Engineer: The target is a DUF7572 domain-containing protein from unclassified Caudoviricetes: MTIDIAPQARTKIATLVKRDLDGFRGEAHLYHVTDGVHEGYVVVSGVVAFDTGPETYIFPADEHGNVVSWGELAGSFKGDIDHERALRDAGFTISLGELRAA

The starting nanobody, numbered sequentially along its chain, is: QVKLEESGGGSVQAGGSLRLSCAASGHTEIILFMGWFRQVPGKEREGVARISRAGGRTWYADSVRDRFTISQDNAKNTVYLQMNSLKLEDTAIYYCTLFILVYTGLYEFEYVWGQGTQVTVSS

Co-folded model of the target and the binder:
């Protein structure tokens, strides 16, 4: 995954591919991501951590939802389980798939 | 199978310092953060401090903020807790923990716990 997750200088688009992945315990969703040059997938997963409460993590993934890099991305945060907010905090605009038409 | 080795506990007078260490070894899982919990007999375990593996972000319980410092050596998979200005209420069993993402047929978030080390603060 080579998409820069710092707050953006270019448009970064995340498009929901699949909600509630079977391969995760808990609330995990698969997104296609692009910055106009690179593309890939991420899984965004919510979890309740005992000491800080709800958190949301972003993991690089393949198109099937398998995690392909063993580290969290910068969009991970604590305080809520909010998949779209995690992506927005990572600099993505959320798309309903309209970018595939062209 | 991750194995945790804790050290550095013991007895100290109030106002003193101790340094806890915890080394993780064994089969590698995704480590999200490393940290410390403590438990006073008859009370629930409470989080003390944690540090994110990536980026080094720290969190501290309010009761230890500004007195305890958590740090890590990622090359050694080791976390340290420097405990300064110790108080009687810091007396507890301290548990090293990892928060990991593990795959056993599906992805799960799990805590791995150390055996615990006693810290006793006396007046």
């Amino acid at each position: 995954m080579t998409i820069d997750i710092a707050p953006q200088a270019r448009t970064k688009i995340a498009t929901l591919v699949k909600r509630d992945l079977d391969g995760f315990r808990g609330e995990a969703h698969l997104y296609h991501v692009t910055d106009g040059v690179h593309e890939g997938y991420v899984v965004v997963s919510g979890v309740v951590a005992f000491d800080t409460g709800p958190e949301t993590y972003i993991f690089p993934a393949d198109e099937h939802g398998n995690v392909v890099s063993w580290g969290e991305l910068a969009g991970s945060f604590k305080g809520d389980i909010d998949h779209e907010r995690a992506l927005r905090d990572a600099g993505f605009t959320i798309s309903l798939g309209e970018l595939r038409a062209a | 199978q991750v194995k945790l080795e804790e050290s550095g506990g013991g007895s100290v007078q109030a106002g003193g310092s101790l340094r806890l260490s915890c080394a993780a070894s064994g089969h590698t899982e995704i480590i999200l953060f490393m940290g410390w919990f403590r438990q006073v007999p008859g009370k629930e375990r409470e989080g003390v401090a944690r540090i994110s593996r990536a980026g080094g972000r720290t969190w501290y319980a309010d009761s230890v903020r500004d007195r305890f410092t958590i740090s890590q050596d990622n090359a050694k998979n080791t976390v340290y807790l420097q405990m300064n200005s110790l108080k009687l209420e810091d007396t507890a069993i301290y548990y090293c923990t990892l928060f990991i993402l593990v795959y056993t047929g599906l992805y799960e978030f799990e805590y791995v716990w150390g055996q615990g080390t006693q810290v006793t603060v006396s007046s």

Analyst: Every structure and binding effect described here is computed rather than measured.

Engineer: If the starting design acquires I30N and T58I, which direction would binding move?

Analyst: Upward, the predictions say. In CDR1, Asn30 rests against target Trp70 as isoleucine did, while CDR2 position 58 loses a faint contact with target Lys78. Binder Arg50 gains a salt bridge to target Asp51 and no longer sits near the like-charged Lys78. Binder Phe33 and Leu101 also reach target Tyr57 and Trp70, respectively. Better charge pairing may help, but neither swap can be credited alone. Both enter the running best.

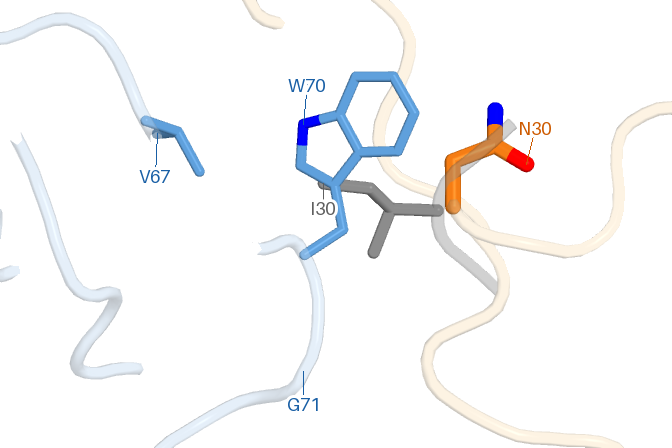
I30N near target Val67, Trp70 and Gly71, with the old side chain gray, the new one orange and target residues blue. These views use one predicted model apiece and draw its polar contacts as dashes; a bond that most other predictions lack is treated as absent in the text.

Engineer: After E29I and L32E, how well does this binder bind?

Analyst: Far less well, by prediction. In CDR1, Glu29 lay against target Trp70, and Leu32 against target Tyr57 and Phe59. The variant cannot be placed reliably. A charge facing those aromatic rings is plausibly costly, though I29 may contribute too.

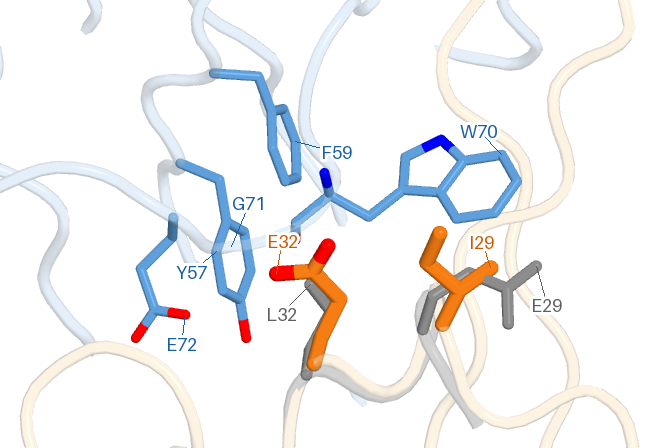
L32E and E29I laid onto the earlier pose, with target Tyr57, Phe59, Trp70 and Glu72.

Engineer: Which direction does affinity move with I58T and L101F?

Analyst: Downward, as modelled. Binder Ile58 had no lasting target contact, whereas Leu101 in CDR3 nestled among target Phe59, Val67 and Trp70. A ring might fit that hydrophobic patch less well, but there is no dependable pose to confirm it.

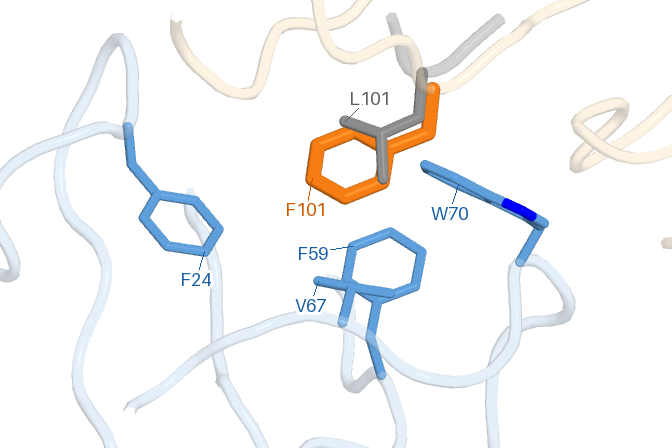
L101F with target Phe24, Phe59, Val67 and Trp70.

Engineer: Assuming a variant with N30L and Y107W were built, would it beat the running best?

Analyst: Probably not; it is predicted to fall far short. Binder Asn30 touched target Trp70. Tyr107 in CDR3 made backbone hydrogen bonds with target Gly23 and Arg25, lay against Phe24, Asn66 and Val67, and hydrogen-bonded to Val67's backbone. The new contacts are uncertain, but tryptophan may be too bulky for that niche.

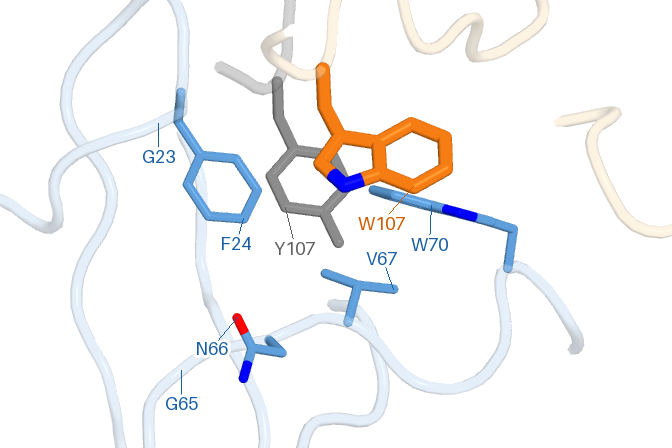
Y107W with target Gly23, Phe24, Asn66, Val67 and Trp70.

Engineer: If the running best acquires L101M and L106I, where would binding go?

Analyst: Down, in the prediction. These CDR3 leucines covered target Phe59, Val67 and Trp70 from position 101, and target Gly23 and Phe24 from 106. No clear binding arrangement emerges. Both replacements remain hydrophobic, suggesting that shape matters at one or both sites.

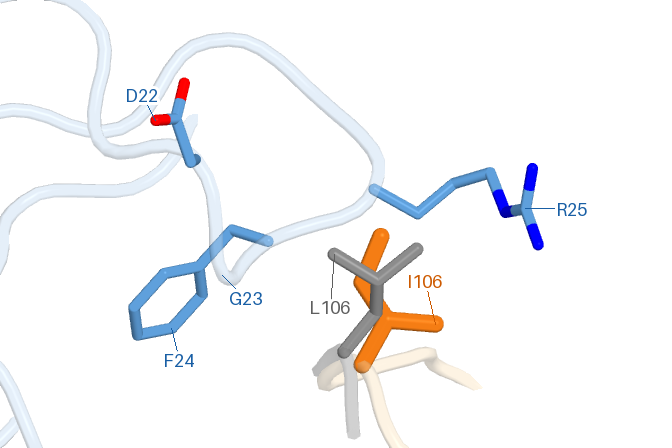
L106I with target Asp22, Gly23, Phe24 and Arg25.

Engineer: How well does it bind after W59Y and Y107H?

Analyst: Much less well, as computed. Trp59 in CDR2 leaned on target Thr52 and Lys78, while binder Tyr107 joined the target loops carrying Phe24 and Val67. Smaller rings might leave gaps at either site, although the variant's placement is too uncertain to tell.

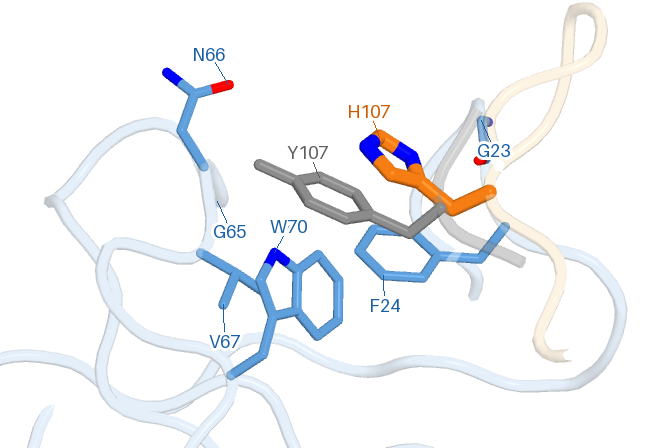
Y107H with target Gly23, Phe24, Asn66, Val67 and Trp70.

Engineer: Which way does affinity move with L101F alone?

Analyst: Downward, by prediction. Binder Phe101 keeps leucine's contacts with target Phe59, Val67 and Trp70, and adds Phe24. Elsewhere, however, binder Arg50 loses its salt bridge to target Asp51. The larger side chain may shift how the nanobody sits, so an extra local contact need not help overall.

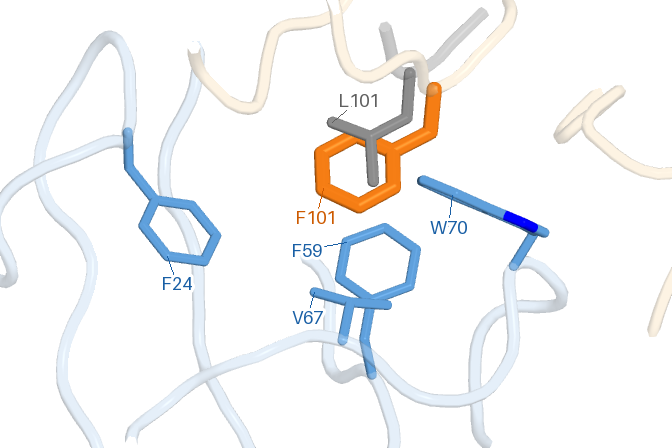
L101F beside target Phe24, Phe59, Val67 and Trp70.

Engineer: Would a variant with L106F and Y107F beat the running best?

Analyst: Probably not; its expected binding is far weaker, with no trustworthy pose. Binder Leu106 sat against target Gly23 and Phe24, and Tyr107 hydrogen-bonded to the backbone of target Val67. Phenylalanine lacks the hydroxyl for that bond, though added bulk at 106 could also be responsible.

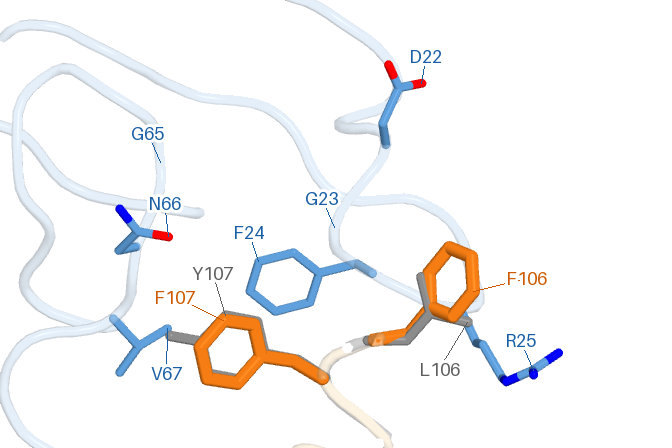
Y107F and L106F with target Gly23, Phe24, Arg25, Asn66 and Val67.

Engineer: Suppose the running best takes on L32I and L106G. Which direction would binding move?

Analyst: Steeply downward, as modelled. Binder Leu32 met target Tyr57 and Phe59, and binder Leu106 met target Gly23 and Phe24. What replaces those contacts is unresolved. Isoleucine branches closer to the backbone, while glycine removes the side chain and adds flexibility; either could spoil the fit.

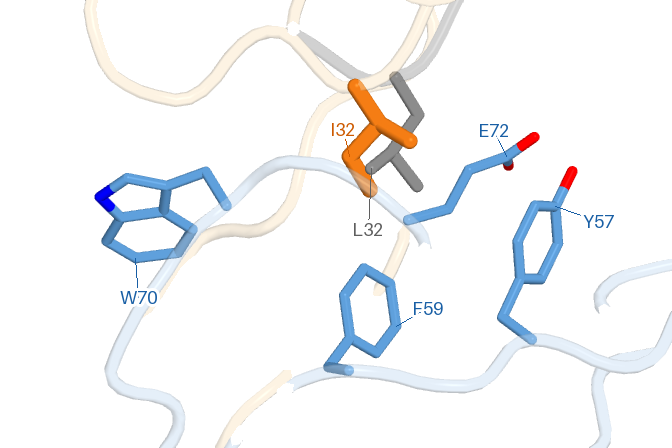
L32I with target Tyr57, Phe59, Trp70 and Glu72.

Engineer: After E29R and I58G, how well does it bind?

Analyst: The prediction is much weaker binding, without a settled pose. Binder Glu29 touched target Trp70, and Ile58 had no steady partner on the target, so the contacts explain little. Reversing a charge and loosening CDR2 are both possible causes.

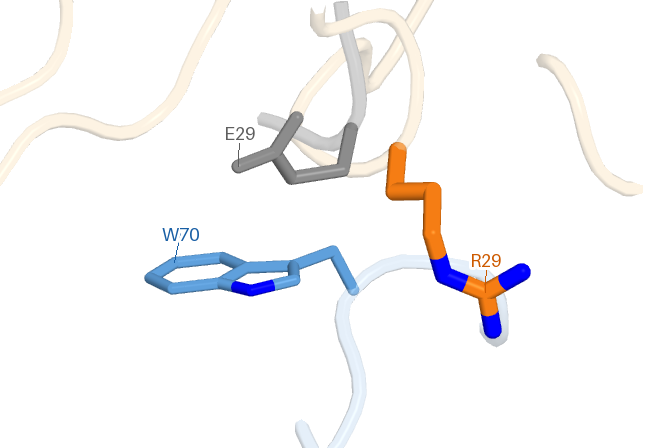
E29R beside target Trp70.

Engineer: Which direction does affinity move with R50D?

Analyst: Sharply downward, as computed. Arg50 in CDR2 formed salt bridges with target Asp51 and Glu55 and a hydrogen bond to Thr52. The variant has no reliable placement. Aspartate would bring a negative charge to this acidic patch, probably turning attraction into repulsion.

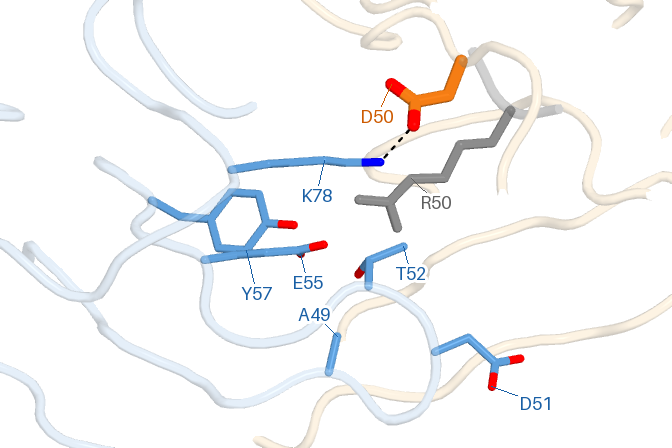
R50D with target Asp51, Thr52, Glu55 and Lys78.

Engineer: If built, would a variant with Y107F and Y111F beat the running best?

Analyst: Probably not; it is predicted to trail badly. Binder Tyr107 hydrogen-bonded to target Val67's backbone, and Tyr111, also in CDR3, to target Asp51 and the backbone of Phe50. The new contacts cannot be assigned. Since only the hydroxyls are removed, at least one of them seems important.

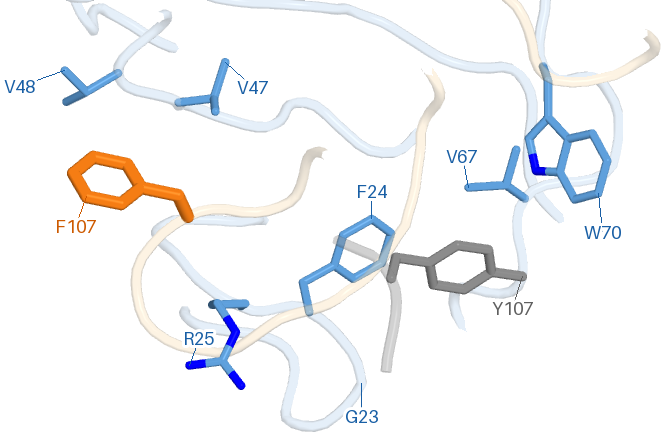
Y107F laid onto the earlier pose, with target Gly23, Phe24, Arg25, Val67 and Trp70.

Engineer: If the running best acquires L101F and Y111T, which way would binding move?

Analyst: Far downward, by prediction, leaving the pose in doubt. Binder Leu101 met target Phe59, Val67 and Trp70, while binder Tyr111 engaged target Phe50 and Asp51. The drop exceeds that of L101F alone, suggesting that short threonine cannot replace tyrosine's ring and reach.

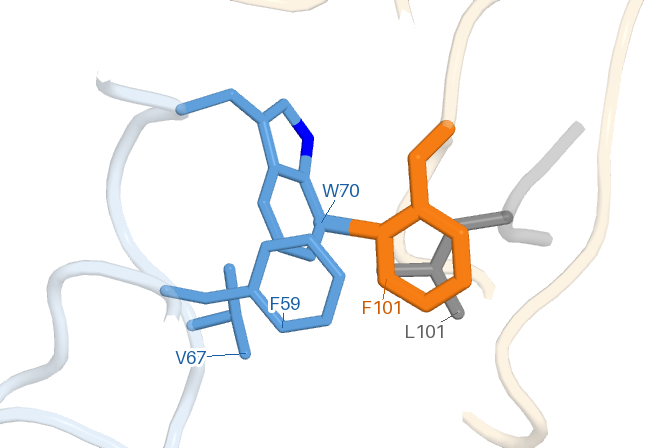
L101F with target Phe59, Val67 and Trp70.

Engineer: After F33S, how well does this binder bind?

Analyst: Far better than before, as modelled. Phe33 in CDR1 lay against target Tyr57, whereas serine only grazes target Lys78. In CDR2, Ser52 gains a hydrogen bond to that lysine, Trp59 trades it for target Asp51, and Arg50 settles against target Thr52 while losing its salt bridge to Glu55. Removing the ring may give CDR2 room to seat better. This variant becomes the running best.

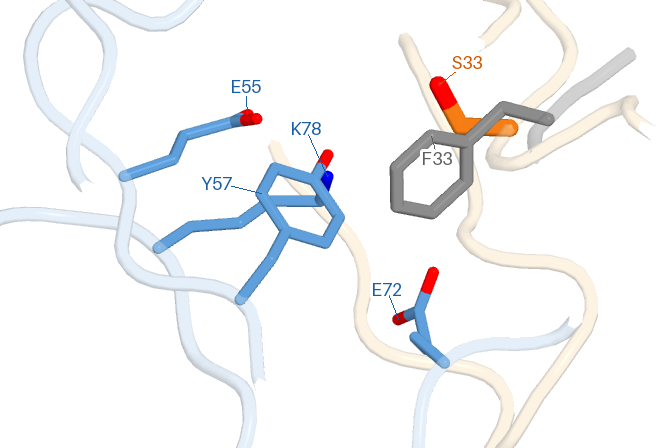
F33S with target Glu55, Tyr57, Glu72 and Lys78.

Engineer: Where does affinity go with R50K and Y107S?

Analyst: A long way down, in the prediction. Binder Arg50 engaged target Asp51 and Thr52, and binder Tyr107 fitted against target Phe24, Asn66, Val67 and Trp70. No convincing pose remains. Lysine keeps the charge but lacks arginine's flat, forked tip, and serine loses the ring; either could matter.

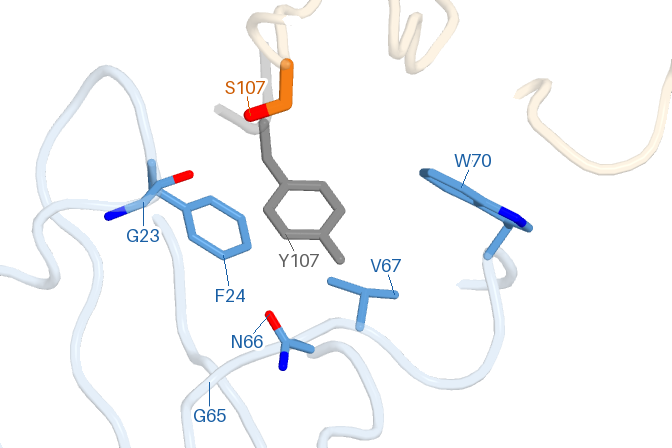
Y107S laid onto the earlier pose, with target Phe24, Asn66, Val67 and Trp70.

Engineer: Would a variant carrying F99I and Y103L beat the running best?

Analyst: Probably not; its computed binding falls far short. In CDR3, Phe99 covered target strand residues Val47, Ala49 and Tyr57, while Tyr103 only brushed target Trp70. That makes losing Phe99 the likelier cause, but the swaps are not separated and the new pose is unclear.

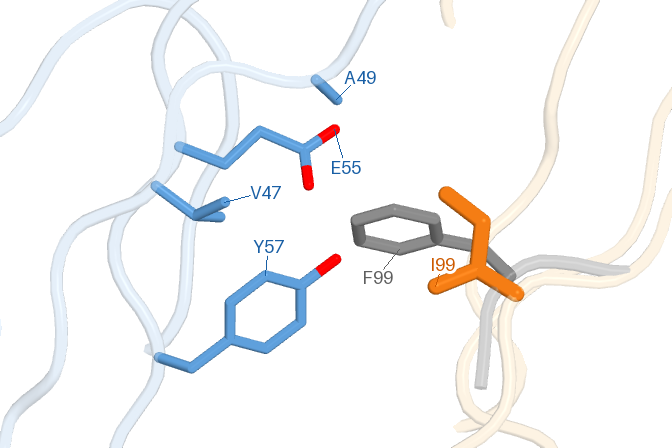
F99I laid onto the earlier pose, with target Val47, Ala49, Glu55 and Tyr57.

Engineer: If the running best acquires Y111N, which direction would binding move?

Analyst: Strongly downward, as predicted. Binder Tyr111 lay against target Phe50 and Asp51, hydrogen-bonding to their backbones and to Asp51's side chain. Asparagine merely skims Phe50. Binder Arg50 also loses its packing against target Asp51 and Thr52, as does binder Arg57 against target Ser76. Polarity without tyrosine's reach appears insufficient.

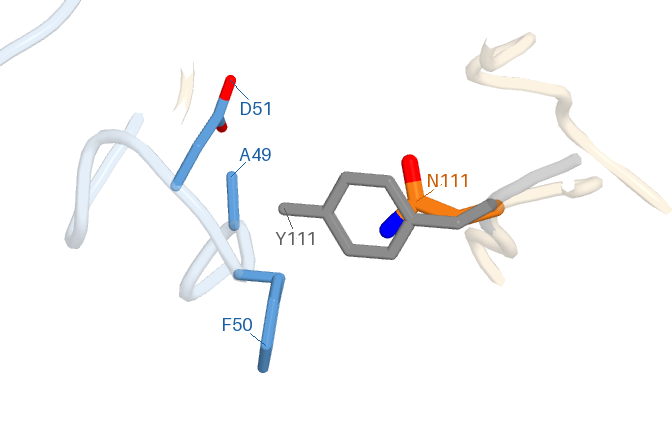
Y111N with target Ala49, Phe50 and Asp51.

Engineer: How well does it bind after Y107N?

Analyst: Much less well, as computed. Binder Asn107 keeps the backbone hydrogen bonds with target Gly23 and Arg25 and still meets Phe24 and Trp70, but loses Asn66 and Val67, including the hydrogen bond. Binder Ser52 loses its bond to target Lys78, and binder Phe99 leaves target Val47. New contacts from binder Arg57 and Trp59 to target Phe77 and Lys78 apparently do not compensate. Tyrosine's ring and distant hydroxyl seem to work together, consistent with every other replacement here.

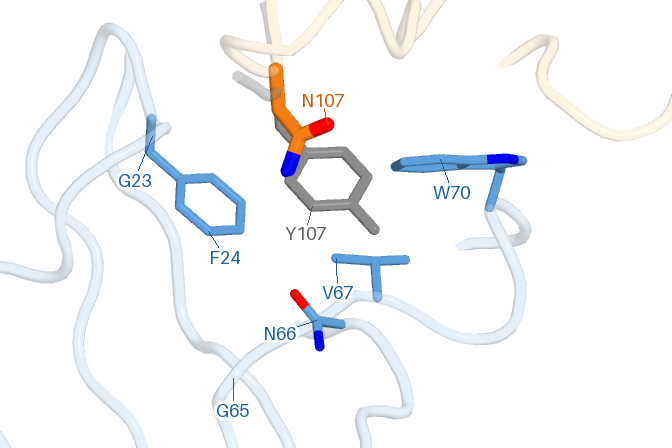
Y107N with target Gly23, Phe24, Asn66, Val67 and Trp70.

Engineer: Which design is best overall?

Analyst: The one carrying I30N, F33S and T58I, predicted to bind far better than the start: QVKLEESGGGSVQAGGSLRLSCAASGHTENILSMGWFRQVPGKEREGVARISRAGGRIWYADSVRDRFTISQDNAKNTVYLQMNSLKLEDTAIYYCTLFILVYTGLYEFEYVWGQGTQVTVSS

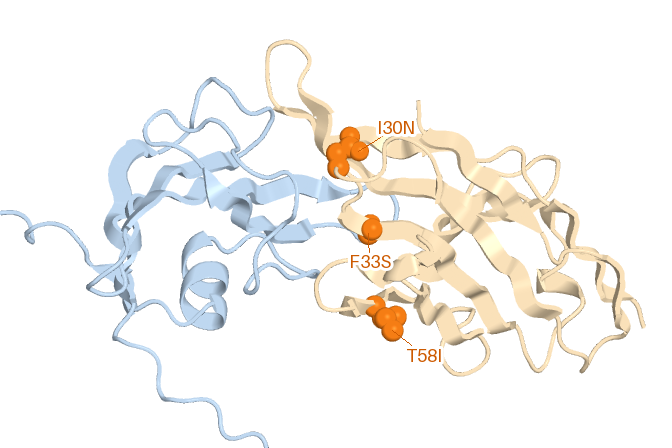
The whole final complex, with the target pale blue, the binder pale orange and the side chains changed by I30N, F33S and T58I as orange spheres.

Engineer: What does this target want from a binder?

Analyst: The predictions favor tyrosines at binder positions 107 and 111, offering rings and hydrogen bonds to the target loops around Val67 and Phe50. They favor binder Arg50 opposite target Asp51, leucine over phenylalanine at 101, and small serine over phenylalanine at 33. Asn30 and Ile58 are supported only as a pair.

Binder Leu32, Phe99 and Phe109 cover the target's strand surface around Val47, Tyr57 and Phe59, while binder Leu106 and Glu108 meet target Phe24 and Arg25. Keeping those hydrophobic shapes and that charge pair looks sensible, though 32, 99 and 106 change only alongside other swaps, and 108 and 109 are untested. Above all, the predictions argue against an acid at 50, shortening either key tyrosine, or adding bulk simply to gain contact.